# Mutating a nanobody against a Shewanella DUF2384 protein

The target is a DUF2384 domain-containing protein from Shewanella.

Target sequence: MCDGLELQRVLGLYYSKEEVIYVSSLLISWSSNSQEALNWLNKPIPAFEHMTAIEACEKGLSEHILTYLKQIENGGYA

Starting nanobody, numbered sequentially along the chain: DVQLVESGGGLVQAGGSLRLSCAASGFTFGDALMYWGRQAPGKGREWVSGIASDGGNTAYASSVKGRFTISRDNAKNTLYLQMNNLKPEDTALYYCVKVEPISRRELFAGSSRAYWGQGTQVTVSS

In silico complex, binder last:
């Protein structure tokens, strides 16, 4: 499954419709395609003790991931 | 050098309140994404709350939402956690955590870093 529907479905388990649109657009824009965006959800994040975004969301930390992504958007292109 | 010094912990009865502070130095605090983390005895580290560099976005673990409030004072290089309606399960060593800003490109390369302070103990008695 290599399309944005799967990405939005997975994000929808943890985020509101508005948040799903926001997060999916960021990840697709930053990664070149929907498959890379989807793959990132399962990639360990060193700053979060190597939890993946999905693992963090499963533990009730969906807002932590969202704030992290928003900070990167606002921090620009370094 | 990144220095994060937590204070304000103590012993409190269930239902009580505490306010934690973190004095930050060695970096530009106003540019930093900051979190509070905690570690209960015999357990792994747990993420509690986060706040964007400008204070505009905040995050709470579902277990503390509605009871804890994160804030920052960038003029004083200080991070705060107001903890209300404390429960015995909140007993833990509480850490101030700096997460380094990363580029959009580095997000997908999996390179990010966190700096943890030494912690301040919070003990909630039943």
């Amino acid at each position: 499954m290599c399309d944005g529907l799967e990405l939005q479905r997975v994000l929808g388990l943890y985020y509101s419709k508005e948040e799903v649109i926001y997060v999916s657009s960021l990840l697709i824009s930053w990664s070149s395609n929907s498959q890379e965006a989807l793959n990132w959800l399962n990639k360990p994040i060193p700053a979060f003790e190597h939890m993946t975004a999905i693992e963090a969301c499963e533990k009730g930390l969906s807002e932590h991931i969202l704030t992290y992504l928003k900070q990167i958007e606002n921090g620009g292109y370094a | 050098d990144v220095q994060l010094v937590e204070s304000g912990g103590g012993l409190v009865q269930a239902g009580g309140s505490l306010r934690l502070s973190c004095a930050a130095s060695g970096f530009t605090f106003g540019d930093a994404l900051m979190y509070w983390g905690r570690q209960a005895p015999g357990k792994g580290r747990e993420w509690v709350s986060g706040i964007a560099s400008d204070g505009g976005n905040t995050a709470y673990a579902s277990s503390v939402k509605g009871r804890f409030t994160i804030s920052r004072d960038n003029a004083k290089n200080t991070l705060y956690l107001q903890m209300n309606n404390l429960k015995p399960e909140d007993t833990a060593l509480y850490y101030c955590v700096k997460v380094e800003p990363i580029s959009r490109r580095e997000l997908f390369a999996g390179s990010s870093r966190a700096y943890w302070g030494q912690g301040t103990q919070v003990t909630v008695s039943s």

All structures and outcomes here are computed predictions, untested by experiment.

## Design 1: G56S

In which direction does G56S shift affinity for the target?

Prediction: Neither; affinity is expected to stay about the same. This CDR2 position makes no lasting target contact as glycine or serine, so the added hydroxyl appears to have no partner there. The starting nanobody remains the best design so far.

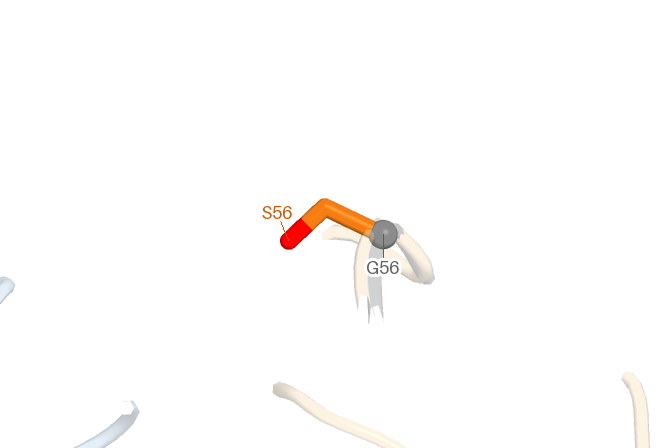
G56S, with the old side chain gray and the new one orange; target residues, blue in close-ups, are too distant to appear. Dashes in these pictures mark polar contacts in a single prediction; the discussion ignores those that don't recur across predictions.

## Design 2: S112G

Is the S112G variant the better binder?

Prediction: Yes, it is predicted better, and S112G is carried forward. In CDR3, serine touches target A47 and hydrogen-bonds to its backbone; glycine makes a backbone-to-backbone bond instead, perhaps because it lets the loop settle differently. Binder R104 gains contacts with target I72 and E73, and binder R105 with target W30, while binder L107 loses its bond to target W40 and its contact with target Y68.

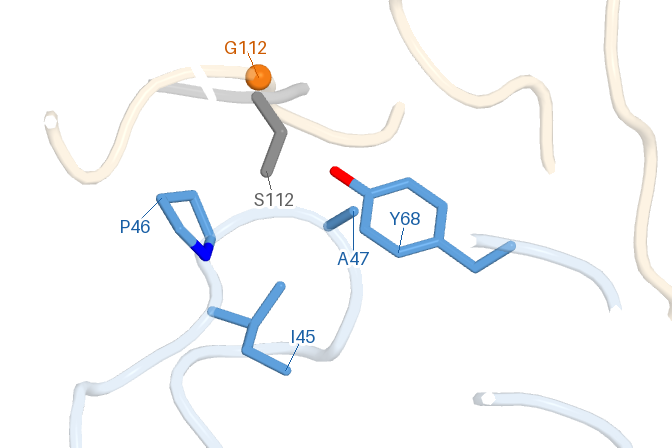
S112G beside target I45, P46, A47 and Y68.

## Design 3: R104G

How does R104G rate as a change to binding?

Prediction: Beneficial, as modelled, so it joins S112G. The CDR3 arginine lies against target W30 and I72 and bonds to the backbone of target E73; glycine only grazes the first two. Binder L107, however, now meets target Y68 and I72 in place of L69. Removing a long, charged side chain may help that leucine seat itself.

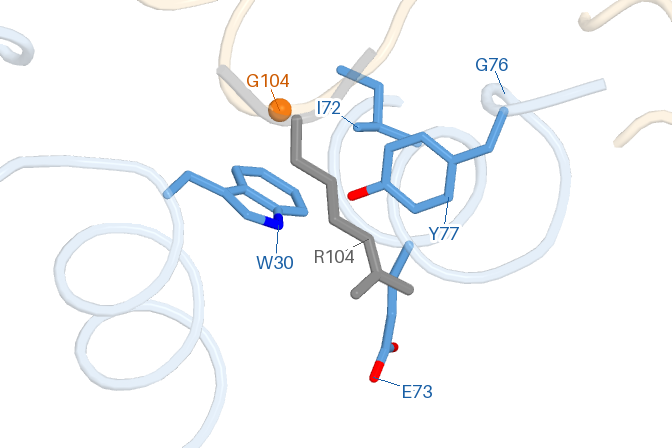
R104G near target W30, I72 and E73.

## Design 4: F108M

If we make F108M, do we lose affinity?

Prediction: No, predicted affinity rises, making S112G/R104G/F108M the best design so far. In CDR3, phenylalanine contacts target L27, W30, S31, A37 and W40, whereas methionine contacts target W30, E36 and W40. A flexible hydrophobic chain may fit the tryptophans better than a rigid ring, despite touching less of the target.

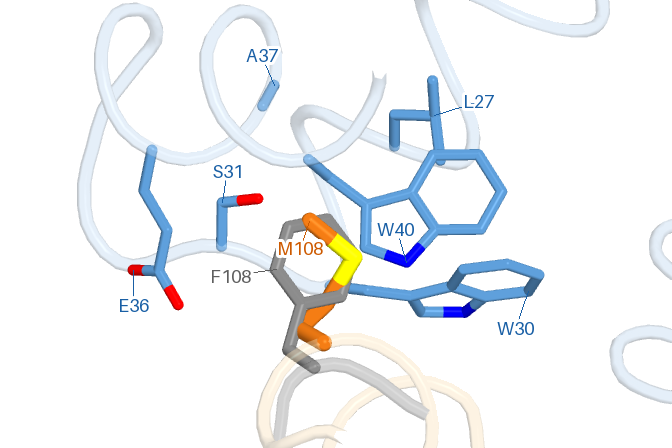
F108M among target L27, W30, S31, E36, A37 and W40.

## Design 5: S103A

Which way does S103A move affinity?

Prediction: Sharply downward; the variant is predicted far worse and cannot be placed reliably on the target. S103 in CDR3 only brushes target I72, so contacts do not explain the loss. Its hydroxyl may help shape the loop.

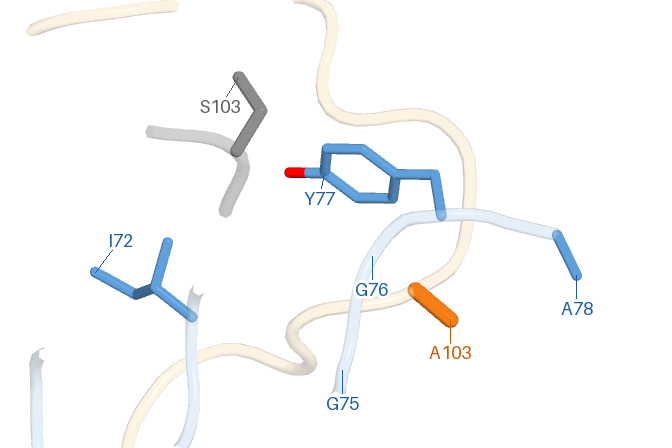
S103A overlaid on the earlier pose, near target I72, G76 and Y77.

## Design 6: L33Y

Does L33Y make a better binder than the best design so far?

Prediction: No, it is predicted worse. Both residues rest against target Y68 and Q71 from CDR1, but with tyrosine, binder Y35 loses its packing with target F48 and H64 and its bond to the latter's backbone. The larger ring may displace this neighbour, outweighing contacts gained elsewhere.

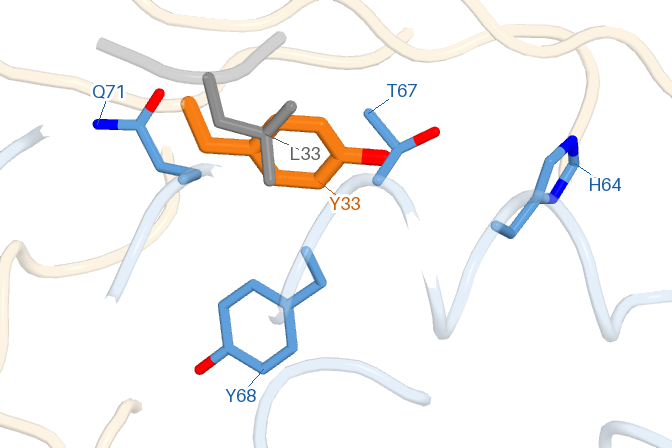
L33Y with target H64, T67, Y68 and Q71.

## Design 7: L33F

How should we rate L33F for binding?

Prediction: Harmful, as computed. Phenylalanine keeps leucine's contacts with target Y68 and Q71 and adds T67, yet binder Y35 again loses its bond to the backbone of target H64. With or without a hydroxyl, a ring here seems too bulky.

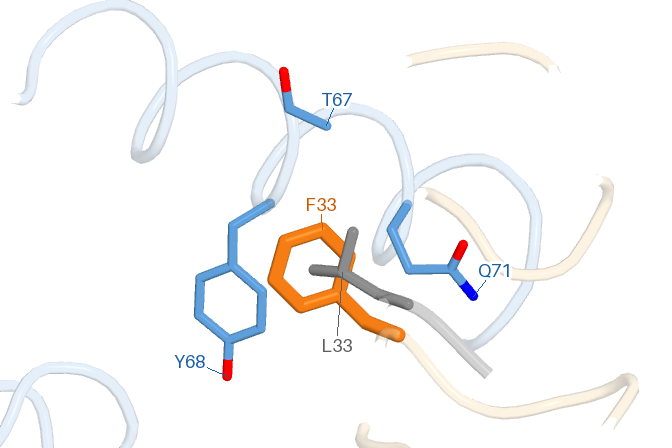
L33F with target T67, Y68 and Q71.

## Design 8: E106Q

Does E106Q cost us affinity?

Prediction: Yes, predicted affinity falls steeply, and no dependable binding pose emerges. E106 in CDR3 has no persistent target contact, so the interface offers no direct explanation. Glutamine is similar in size but neutral, suggesting that the charge matters, possibly to the loop's conformation.

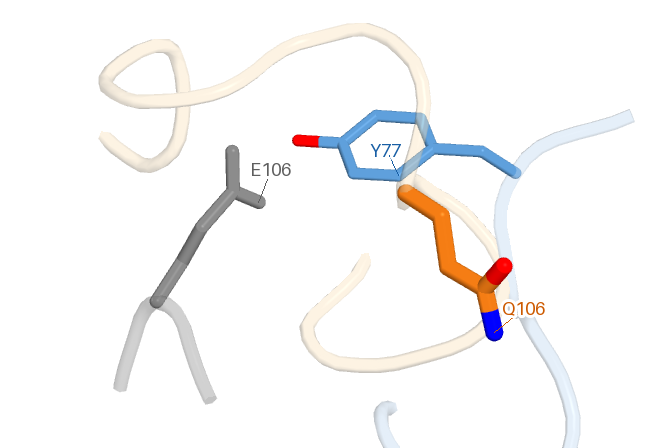
E106Q overlaid on the earlier pose, near target Y77.

## Design 9: L107R

In which direction does L107R shift affinity?

Prediction: Downward, with a large drop expected. This CDR3 leucine nestles among target W30, W40, Y68 and I72, while the arginine variant has no reliable placement. Burying a charge in such a hydrophobic patch is probably costly.

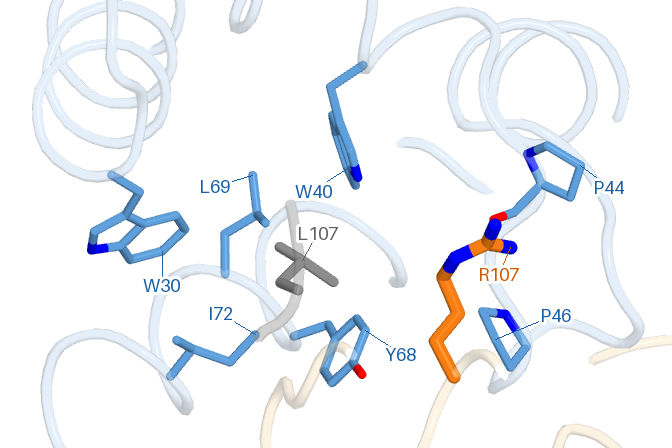
L107R overlaid on the earlier pose, among target W30, W40, Y68 and I72.

## Design 10: I102Y

Is the I102Y variant the stronger binder?

Prediction: No, it is predicted weaker. The CDR3 isoleucine packs against target I72, whereas tyrosine only skims target I72 and G76. Binder G112 also loses its backbone bond to target A47, although binder S62 gains one to target G60. The compact aliphatic side chain seems the closer fit.

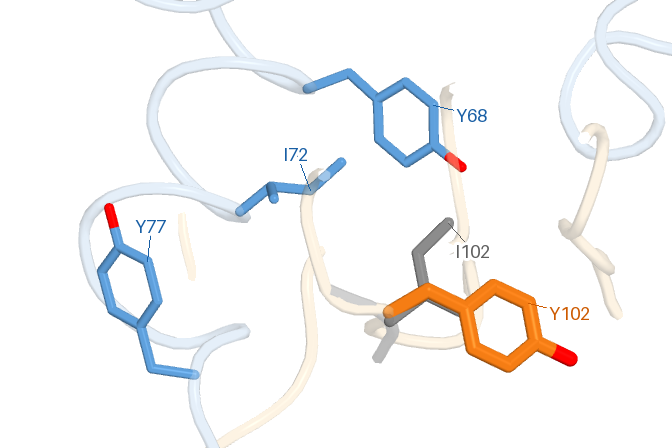
I102Y near target Y68, I72 and Y77.

## Design 11: L107Y

How does L107Y rate as a change to binding?

Prediction: Very harmful, as modelled. Leucine fits against target W30, W40, Y68 and I72, but with tyrosine the complex is too uncertain to assign contacts. Although the patch is rich in aromatics, it may lack room for another ring or a partner for its hydroxyl.

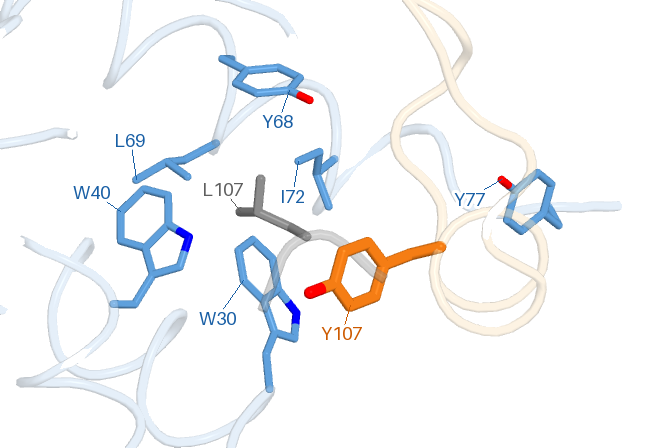
L107Y overlaid on the earlier pose, among target W30, W40, Y68 and I72.

## Design 12: G104R

If we make G104R, do we lose affinity?

Prediction: Yes, computed affinity falls. The restored arginine presses against target W30, which glycine hardly reaches, and binder L107 and M108 gain contacts with target W40 and L27, respectively. These gains do not explain the decline, but the result agrees with design 3: glycine is favored whether binder position 108 is phenylalanine or methionine.

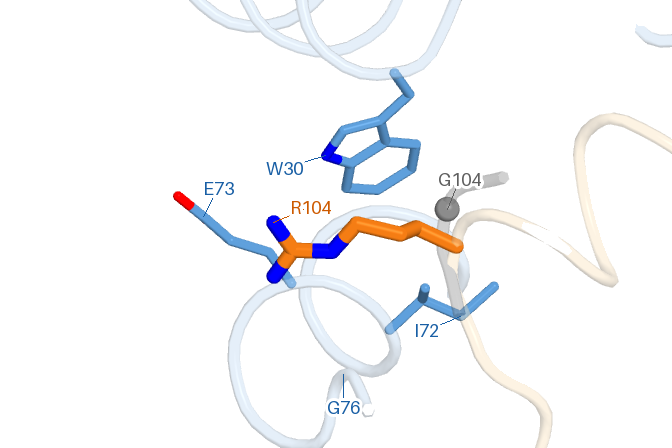
G104R near target W30, I72, E73 and G76.

## Design 13: G112S

Which way does G112S move affinity?

Prediction: Downward; affinity is expected to drop. The restored serine still bonds to the backbone of target A47, but glycine's backbone-to-backbone link is gone. Together with design 2, this suggests that a close main-chain approach suits this spot.

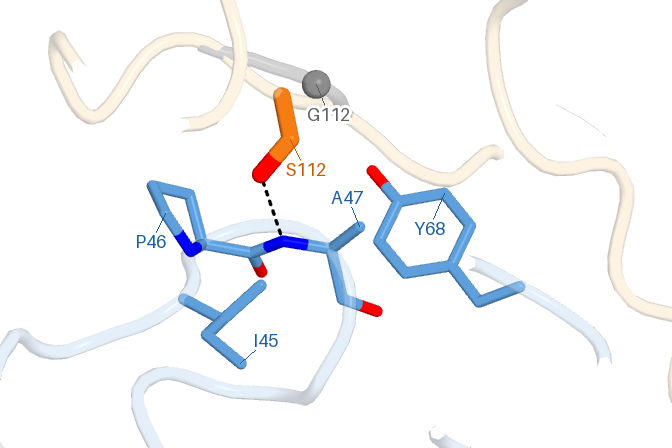
G112S beside target I45, P46, A47 and Y68.

## Design 14: S103R

Does S103R give the better binder?

Prediction: No, it is predicted far worse, with no trustworthy pose. Serine's light touch on target I72 cannot account for that. Since small alanine and large arginine both fare badly, the likelier cause is the loss of something serine contributes to the loop.

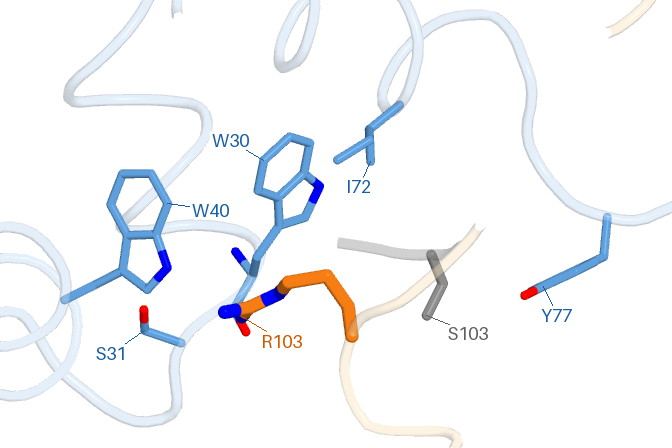
S103R overlaid on the earlier pose, near target W30, W40, I72 and Y77.

## Design 15: P101I

How should we rate P101I for binding?

Prediction: Neutral, as computed, so proline stays. P101 in CDR3 has no stable target contact, and isoleucine reaches target Q71. Among other shifts, binder I102 loses contact with target I72 and binder G112 loses its bond to target A47, so gains and losses may cancel.

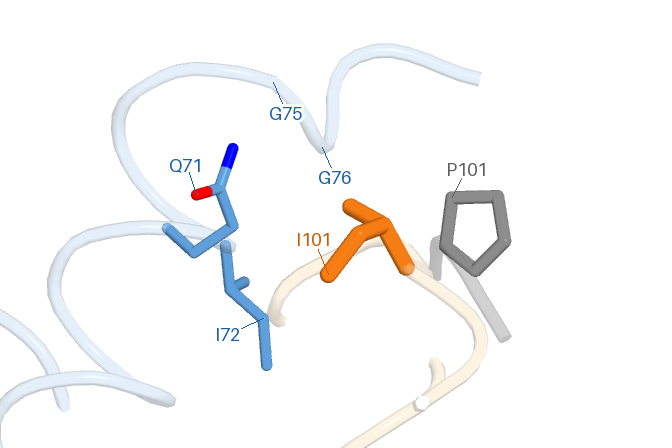
P101I near target Q71, I72, G75 and G76.

## Design 16: L107K

Does L107K cost us affinity?

Prediction: Yes, a large loss is predicted. Leucine's packing with target W30, W40, Y68 and I72 gives way to a complex with no convincing arrangement. Lysine, like arginine and tyrosine, is longer and more polar than leucine, and either property could be at fault.

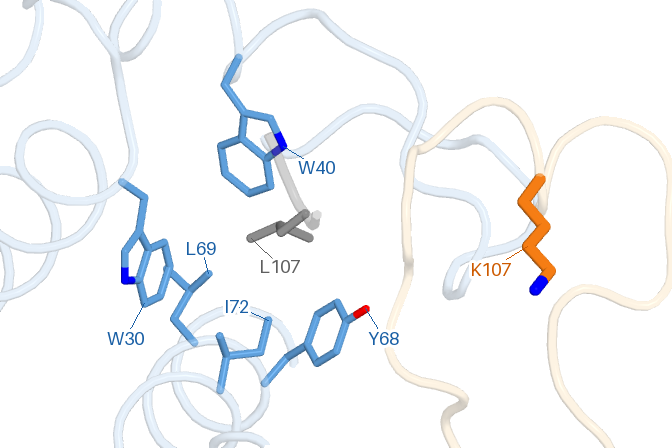
L107K overlaid on the earlier pose, among target W30, W40, Y68 and I72.

## Which design is best overall?

R104G/F108M/S112G is predicted to bind far better than the starting nanobody, and its interface is modelled with confidence.

Final sequence: DVQLVESGGGLVQAGGSLRLSCAASGFTFGDALMYWGRQAPGKGREWVSGIASDGGNTAYASSVKGRFTISRDNAKNTLYLQMNNLKPEDTALYYCVKVEPISGRELMAGSGRAYWGQGTQVTVSS

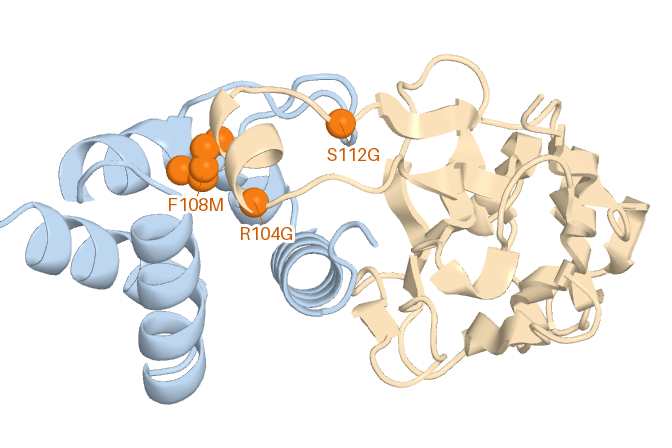
The final complex, with the target pale blue, the binder pale orange and R104G/F108M/S112G marked by orange spheres.

## What does this target want from a binder?

The predictions favor nonaromatic, hydrophobic CDR3 side chains against target W30, W40, Y68 and I72: leucine at binder position 107, methionine at 108 and isoleucine at 102. They also favor glycine at 104 and at 112, where the main chain bonds to target A47.

In CDR1, leucine at 33 covers target Y68 and Q71 while leaving binder Y35 against target F48 and H64. Other modelled contacts, untested by mutation, include binder W47 on target A47, F48 and L61, binder S53 bonding to target Q71, and salt bridges from binder R45 and K65 to target E49 and E63, respectively.

The predictions argue against charged or larger residues at binder position 107, aromatic rings at 33, and tyrosine at 102. They also favor keeping binder S103 and E106, which appear to matter greatly despite making little or no contact with the target.